Interviewer: The target is the CdiI immunity protein domain-containing protein from Suttonella ornithocola.

Target sequence: MNEELDNLLCEKYPKIFALRHDENSCMSRGFECGEGWFDLIDTLCASIQSYIDQENEAGNPVKQVVARQVKEKLYTLRFYYNAKEVNDPFIDGMIYFAERISEKIPQE

Starting nanobody, numbered sequentially along the chain: QVQLQESGGGLVQPGGSLRLSCAASGDTFSINIMGWYRQSPGKQRELVATILPNGATRHVYSVKGRFTISRENAKNAWYLQMNSLKPEDTGVYYCHATALFRGPSWGQGTQVTVSS

Backbone model:
């Protein structure tokens, strides 16, 4: 993904992409996928962050999703995150669906 | 585009029930989150319930145990069954969908009035 779109995602979702420049994280490689998935990733991240903020505001603790790696593999989006810490079936469901939908949408 | 149409609103007494329906049309294959919001006079629009394509649901605390979101994938439709209605449930109810690539879509709203 080009530098401009990479920067936009990190600016819009700084908590999700907090590891973008951490040399000890695979996320330091940026978004290892085509630009055709920018809107897919953008709408997924907007939904995830809105859910987290809304649940925490309502007094239902949900841990912050932090992306560990975002890439294409075998024509499918792979969105790796701190799943064991978050441990939330609703977040897993949103990410899983986005990964399956990516198989039907060209990333280029 | 995704187009959303609500139905099922009306006037009901406290303790009564209503069932809201939302029908989606257009490019519906990427709908990731389906839901209902409501807006009372003078207040901000608030989430009521959401459902995912895999059937997972979430209800806000104020409606938990009284309202149930459900879906019918074959019709691209989801429903809000509202039981044990209270005057504070009065408001305009909006169906809502978030589609990957497209972002959010809203229905026009349907009035629910709970009054003796």
């Amino acid at each position: 993904m080009n530098e401009e779109l990479d920067n936009l995602l990190c600016e819009k979702y700084p908590k999700i992409f907090a590891l973008r420049h951490d040399e000890n994280s695979c996320m330091s490689r940026g978004f290892e996928c085509g630009e055709g998935w920018f809107d897919l990733i953008d709408t997924l991240c907007a939904s995830i962050q809105s859910y987290i903020d809304q649940e925490n505001e309502a007094g239902n603790p949900v841990k912050q999703v932090v992306a560990r790696q975002v890439k294409e593999k075998l024509y499918t989006l792979r969105f790796y995150y701190n799943a064991k810490e978050v441990n939330d079936p609703f977040i897993d469901g949103m990410i899983y669906f986005a990964e399956r939908i990516s198989e039907k949408i060209p990333q280029e | 585009q995704v187009q959303l149409q609500e139905s099922g609103g009306g006037l009901v007494q406290p303790g009564g029930s209503l069932r809201l329906s939302c029908a989606a049309s257009g490019d519906t294959f990427s709908i990731n989150i389906m839901g209902w919001y409501r807006q009372s006079p003078g207040k901000q629009r608030e989430l009521v319930a959401t459902i995912l394509p895999n059937g997972a649901t979430r209800h806000v605390y104020s409606v938990k145990g009284r309202f149930t979101i459900s879906r019918e994938n074959a019709k691209n439709a989801w429903y809000l069954q509202m039981n044990s209605l209270k005057p504070e449930d009065t408001g305009v109810y909006y169906c809502h969908a978030t589609a990957l690539f497209r972002g959010p879509s809203w229905g026009q709203g349907t009035q629910v009035t709970v009054s003796s």

Nothing here is measured: the structures are modelled, and the effect of each change on binding is judged in silico, from a model's own scoring of the interface.

First step: L52->K in CDR2 together with T98->S in CDR3. Would the pair hurt how this binder sticks to the target?

Designer: Yes, it's predicted to hurt, and by a large margin. In the starting design, L52 packs against the target's F90, G93 and M94, while T98 only grazes the target's S47. With both changes in, the model finds no placement it trusts. A likely reason is that K52 brings a charge to a greasy patch, though the pair can't separate the two effects. The starting design stays the running best.

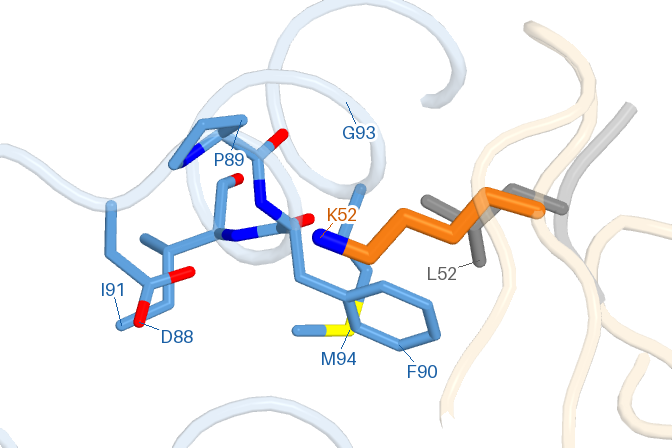
L52->K laid onto the earlier design's pose, old side chain gray, new one orange, and the target's residues, including F90, G93 and M94, blue. Only one of the repeated predictions is pictured each time, with dashes for its possible hydrogen bonds; the discussion ignores those that don't recur across predictions.

Interviewer: Next, T98->I in CDR3. Does it leave the binder binding the target better or worse than the running best?

Designer: Better, and the predicted gain is large. The direct contacts hardly account for it: T98 lightly touches the target's S47, and I98 lightly touches T43 and S47. Elsewhere, the binder's N32 side chain gains a hydrogen bond to the backbone of the target's M94, while F101 loses its packing on D39 and its backbone hydrogen bond to T43. Perhaps the larger, greasier side chain simply suits this spot. T98->I is carried forward.

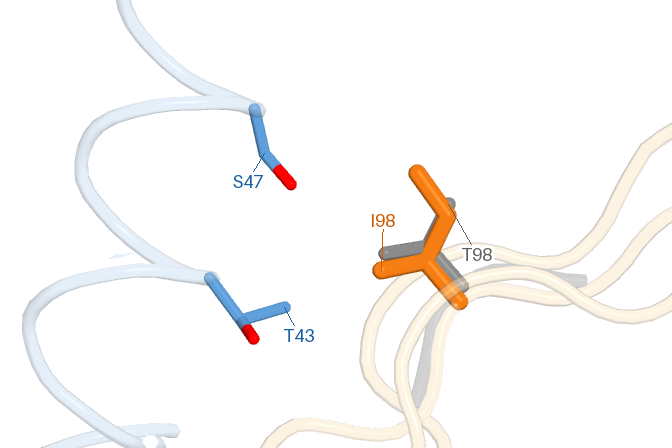
T98->I beside the target's T43 and S47.

Interviewer: Now R58->Y in CDR2 plus L100->I in CDR3. In which direction does that shift affinity for the target?

Designer: Downward, with a large predicted drop. R58 forms a salt bridge with the target's E55, hydrogen-bonds to Q54 and packs on Y51, E55 and F90. L100 sits among the target's T43, L44, F97, A98 and I101, with a backbone hydrogen bond to T43. Once both are changed, the model can't place either residue with confidence. Tyrosine lacks arginine's positive charge, which may matter beside E55, but two changes at once leave the blame unassigned. The running best is unchanged.

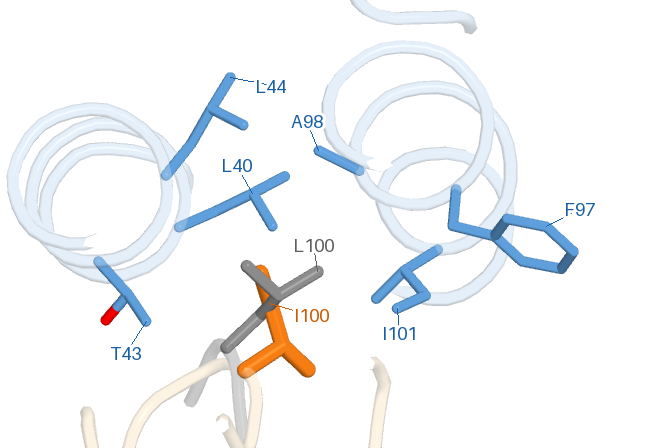
L100->I, with the target's L40, T43, L44, F97, A98 and I101.

Interviewer: Take L100->I alone, then. I only have budget for variants that improve binding. Does it qualify?

Designer: It doesn't; predicted binding goes down, again by a lot. L100 starts from the same greasy surroundings and the same backbone hydrogen bond to T43, and the modelled pose for I100 is not reliable. Isoleucine is as greasy as leucine and about the same size, so the likely issue is side-chain shape rather than polarity. This change is enough by itself for a large predicted loss. It is dropped.

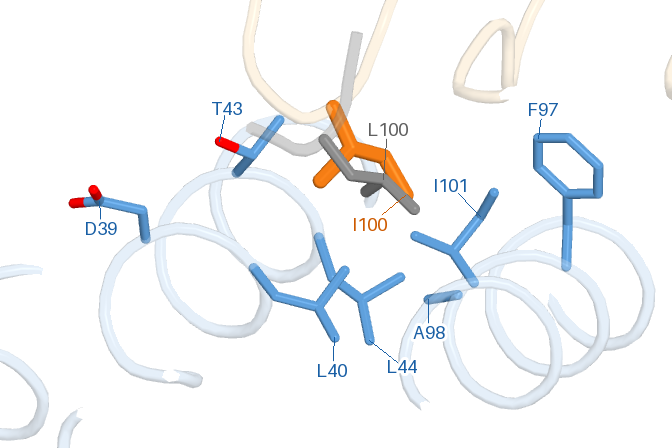
L100->I as a single change, near the target's L44, F97, A98 and I101.

Interviewer: On to CDR1, with N32->M. Would that hurt how the binder sticks to the target?

Designer: No, it should help, according to the prediction, and the gain is plain. N32 packs on the target's F97, and its side chain hydrogen-bonds to the backbone of M94. M32 gives up that hydrogen bond but packs on both M94 and F97. The inference is that a longer, greasier side chain suits these greasy neighbours better than a polar one. N32->M joins the running best.

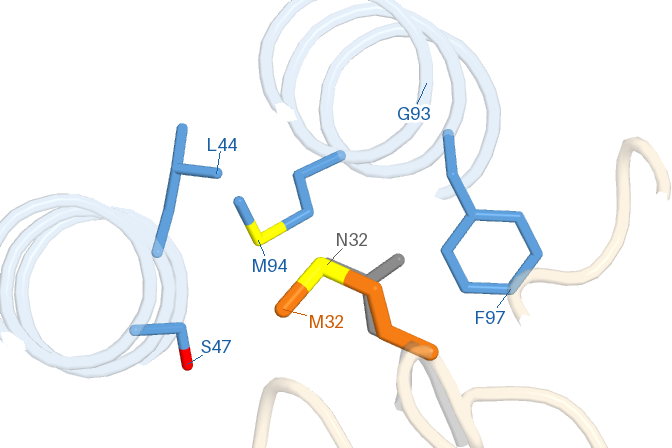
N32->M, with the target's L44, M94 and F97 nearby.

Interviewer: Back to CDR2 for R58->K. Better or worse than the running best?

Designer: Worse, by a plain predicted margin. K58 keeps the salt bridge with the target's E55 and still packs on E55 and F90. It loses the hydrogen bond to Q54 and the packing on Y51. F101 picks up packing on the target's D39, which evidently doesn't compensate. Lysine keeps the charge but has fewer groups for hydrogen bonding, a plausible reason for the loss. R58 stays.

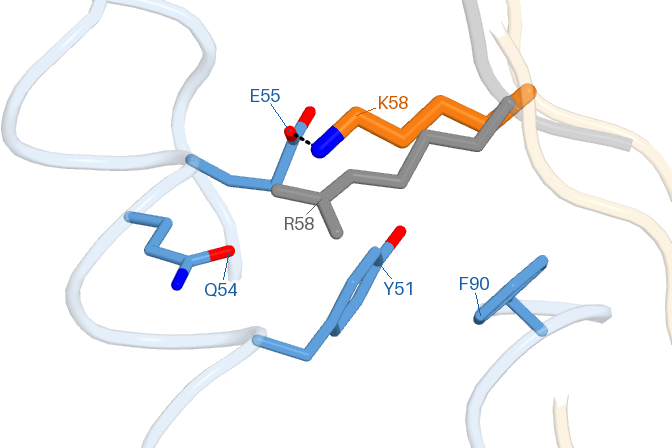
R58->K facing the target's Y51, Q54, E55 and F90.

Interviewer: Next come S30->L in CDR1 and A56->V in CDR2, together. Which way does affinity for the target move?

Designer: Upward; a plain gain is predicted. Residue 30 only brushes the target's F97 and I101, before and after. Residue 56 goes from grazing the target's P89 and F90 to packing on them, as expected of a larger greasy side chain. Further off, F101 gains packing on D39, F29 loses I101, and L100 loses its backbone hydrogen bond to T43. The contacts point toward A56->V, but neither change is isolated, so they share the credit. Both are carried forward.

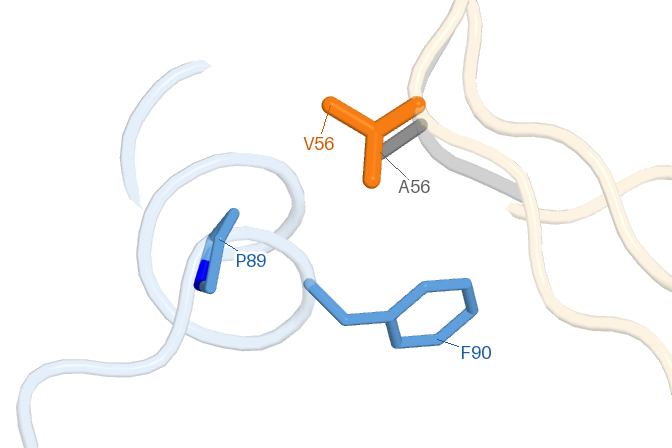
A56->V against the target's P89 and F90.

Interviewer: P53->L, also in CDR2. Does it qualify for a budget that only covers improvements?

Designer: It doesn't; binding is predicted to fall sharply. P53 packs on the target's F97, and with leucine there the model no longer offers a dependable pose. Leucine is greasy too, so lost greasiness is not the explanation. Its larger, more flexible side chain may fit poorly where the compact proline sits. P53 remains.

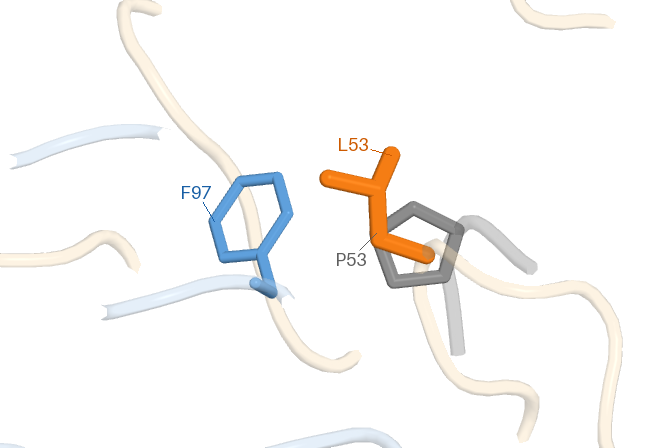
P53->L laid onto the earlier design's pose, beside the target's F97.

Interviewer: Two neighbours in CDR3: L100->N and F101->Y. Would they hurt how the binder sticks to the target?

Designer: Yes, badly, by the prediction. L100 packs on the target's T43, L44, F97, A98 and I101; N100 packs only on L40. Y101 keeps F101's packing on D39, L40 and I105. Its side chain adds a hydrogen bond to the backbone of G36, and its backbone now bonds to D39 instead of T43. M32 also gains packing on T43. Putting a polar side chain into L100's greasy setting is the likelier problem, but F101->Y isn't tested separately. Neither change is kept.

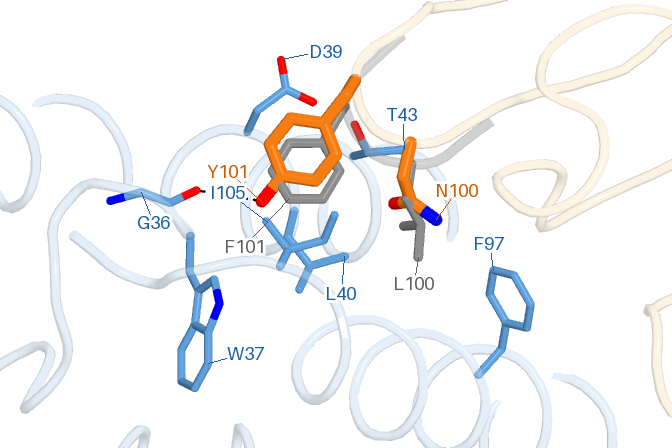
L100->N and F101->Y, with target residues including G36, D39, L40, T43 and F97.

Interviewer: Now I31->L in CDR1 with R58->K in CDR2. Better or worse than the running best?

Designer: Worse, and the predicted loss is large. Residue 31 grazes the target's F97 either way. K58 retains the salt bridge with E55 and the packing on Y51, E55 and F90, but not the hydrogen bond to Q54. R58->K alone was already predicted to weaken binding, in an earlier background. Whether I31->L deepens the loss can't be told from this pair, and the contacts don't explain its size. The running best stands.

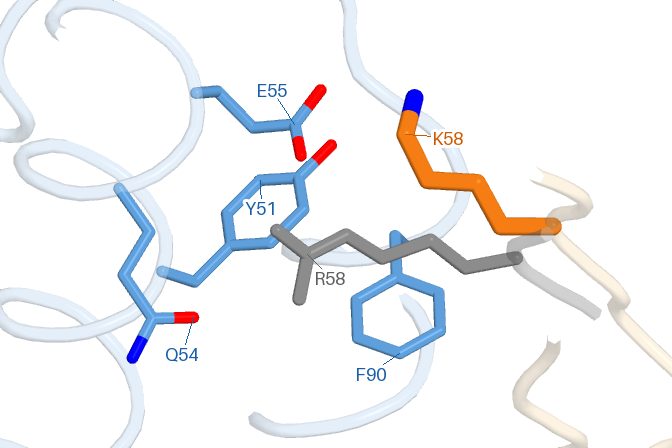
R58->K from the paired change, with the target's Y51, Q54, E55 and F90.

Interviewer: Return to position 32 in CDR1, this time M32->F. What direction for affinity?

Designer: Downward; a plain drop is predicted. M32 packs on the target's L44, M94 and F97. F32 keeps all three and adds S47, so the contact list doesn't explain the loss. One possibility is that a rigid aromatic ring suits the space less well than methionine's flexible chain. M32 is retained.

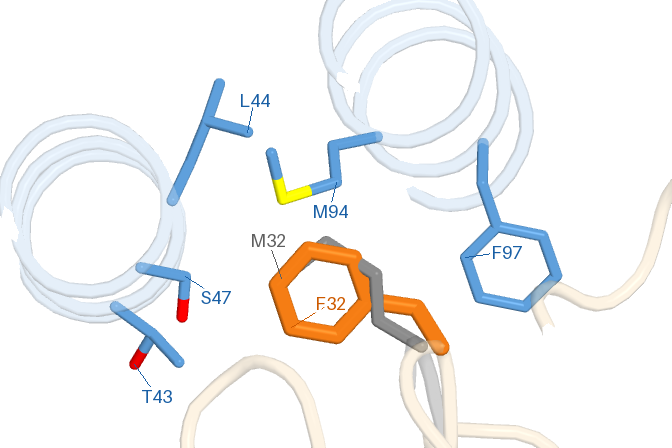
M32->F among the target's L44, S47, M94 and F97.

Interviewer: L52->F in CDR2. Is it one for the improvements-only budget?

Designer: It doesn't qualify; predicted binding drops a long way. L52 packs on the target's F90, G93 and M94, and the model has no firm placement for F52. Phenylalanine is greasy as well, so the trouble may be its bulk or its flat ring. L52 keeps its place.

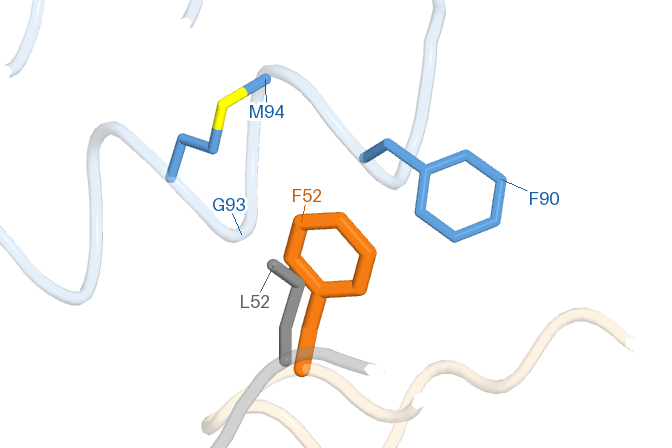
L52->F beside the target's F90, G93 and M94.

Interviewer: And the same position with a charge, L52->E: would it hurt how the binder sticks to the target?

Designer: Yes, it's predicted to hurt, again heavily. The leucine's packing on F90, G93 and M94 is no longer modelled with any confidence. A negative charge is probably a poor match for those largely greasy surroundings. The running best doesn't change.

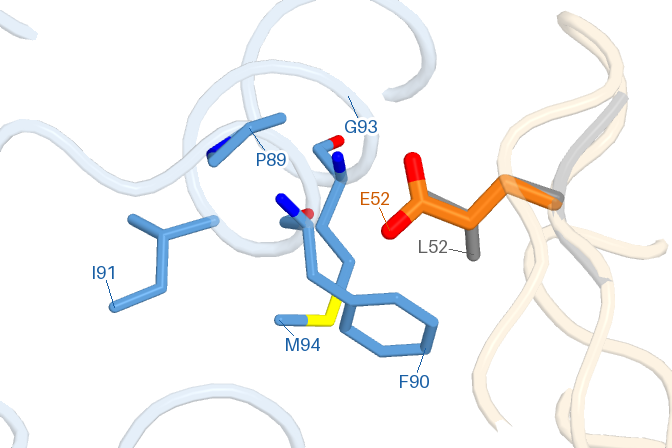
L52->E laid onto the earlier design's pose, near the target's F90, G93 and M94.

Interviewer: I33->F in CDR1 with P53->Y in CDR2. Does the binder end up better or worse than the running best?

Designer: Worse, by a large predicted margin. I33 packs on the target's M94 and P53 on its F97; after the changes, neither contact can be modelled reliably. Both new side chains are bulky and aromatic, so crowding is a reasonable guess. The pair doesn't show which one does more damage. Both are discarded.

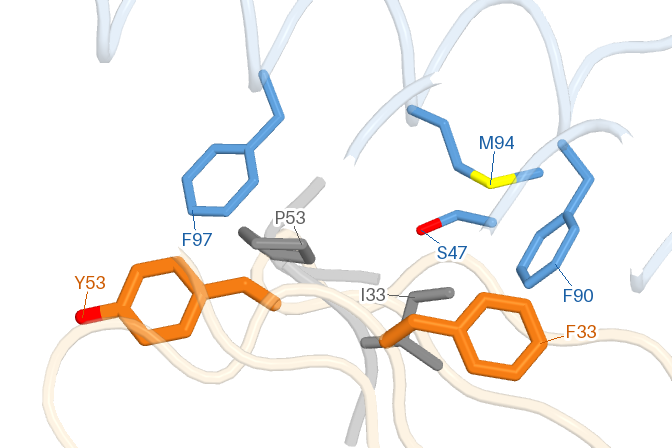
I33->F and P53->Y, with the target's S47, F90, M94 and F97.

Interviewer: I31->N in CDR1. Which way does affinity for the target go?

Designer: Downward, and steeply, in the prediction. I31 merely grazes the target's F97, and N31 has no trustworthy pose. Such a slight contact doesn't explain so large a loss. Swapping a greasy side chain for a polar one may matter in ways the contacts don't show. I31 stays.

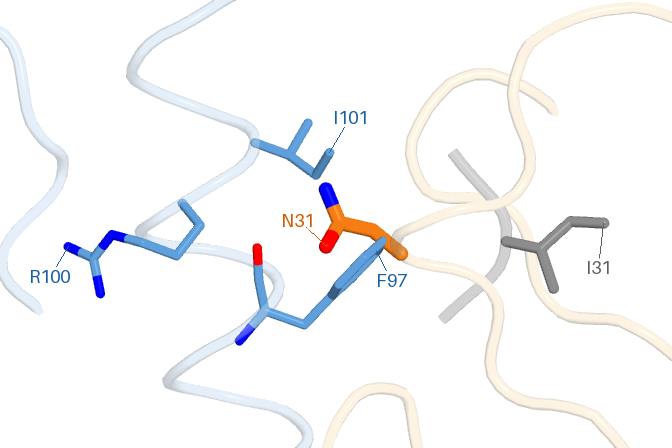
I31->N laid onto the earlier design's pose, near the target's F97, R100 and I101.

Interviewer: R58->Y in CDR2, as a single change. Does it qualify as an improvement?

Designer: It doesn't; binding is predicted to fall by a large amount. R58 pairs with the target's E55, hydrogen-bonds to Q54 and packs on Y51, E55 and F90, whereas Y58 can't be placed with confidence. Tyrosine could still pack, but it carries no positive charge to pair with E55, which is the probable reason. R58 is kept.

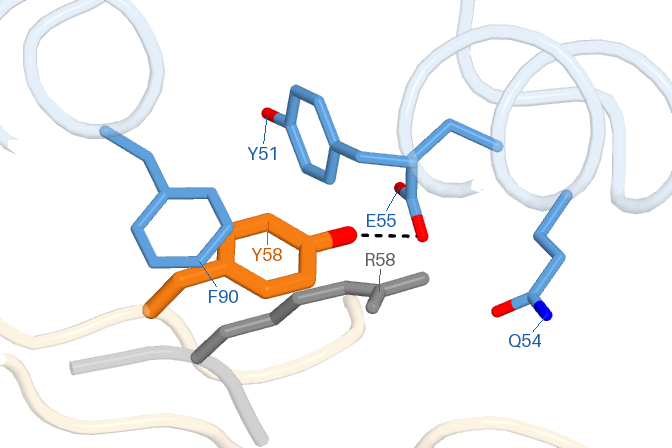
R58->Y facing the target's Y51, Q54, E55 and F90.

Interviewer: Where does that leave the running best?

Designer: The best design overall carries four changes from the start: S30->L, N32->M, A56->V and T98->I. Its predicted binding is far better than the starting design's, and its interface is modelled with confidence.

Final sequence: QVQLQESGGGLVQPGGSLRLSCAASGDTFLIMIMGWYRQSPGKQRELVATILPNGVTRHVYSVKGRFTISRENAKNAWYLQMNSLKPEDTGVYYCHAIALFRGPSWGQGTQVTVSS

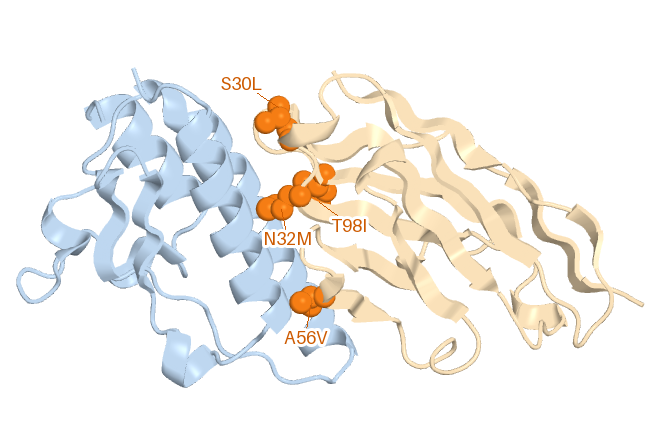
The whole complex, target pale blue and binder pale orange, with the changed side chains at 30, 32, 56 and 98 as orange spheres.

Interviewer: So what does this target want from a binder?

Designer: The predictions favor a mostly greasy surface with one well-placed positive charge.

In CDR3, keep L100 among the target's L44, F97, A98 and I101; even isoleucine is predicted to cost a lot. F101 covers D39, L40 and I105, but its only replacement was tested alongside another change, so its own importance is unsettled. A larger greasy residue at 98 is favored over threonine.

In CDR2, keep L52 against F90, G93 and M94: lysine, glutamate and phenylalanine all do badly there, though lysine came with a second change. Keep the compact P53 by F97, and R58 by E55 and Q54. Lysine is a weaker stand-in for that arginine, and tyrosine a much poorer one. Valine at 56 looks useful against P89 and F90, with the credit shared with leucine at 30.

In CDR1, a flexible, greasy methionine at 32 is favored over both asparagine and phenylalanine. Keep I31 rather than asparagine, despite its slight contact. I33 packs on M94, but its replacement was only tried in a pair.

What to avoid is charge at position 52, polar side chains in the greasy positions, and the assumption that any greasy residue will do. Several greasy swaps are predicted to fail, so shape seems to count as much as character.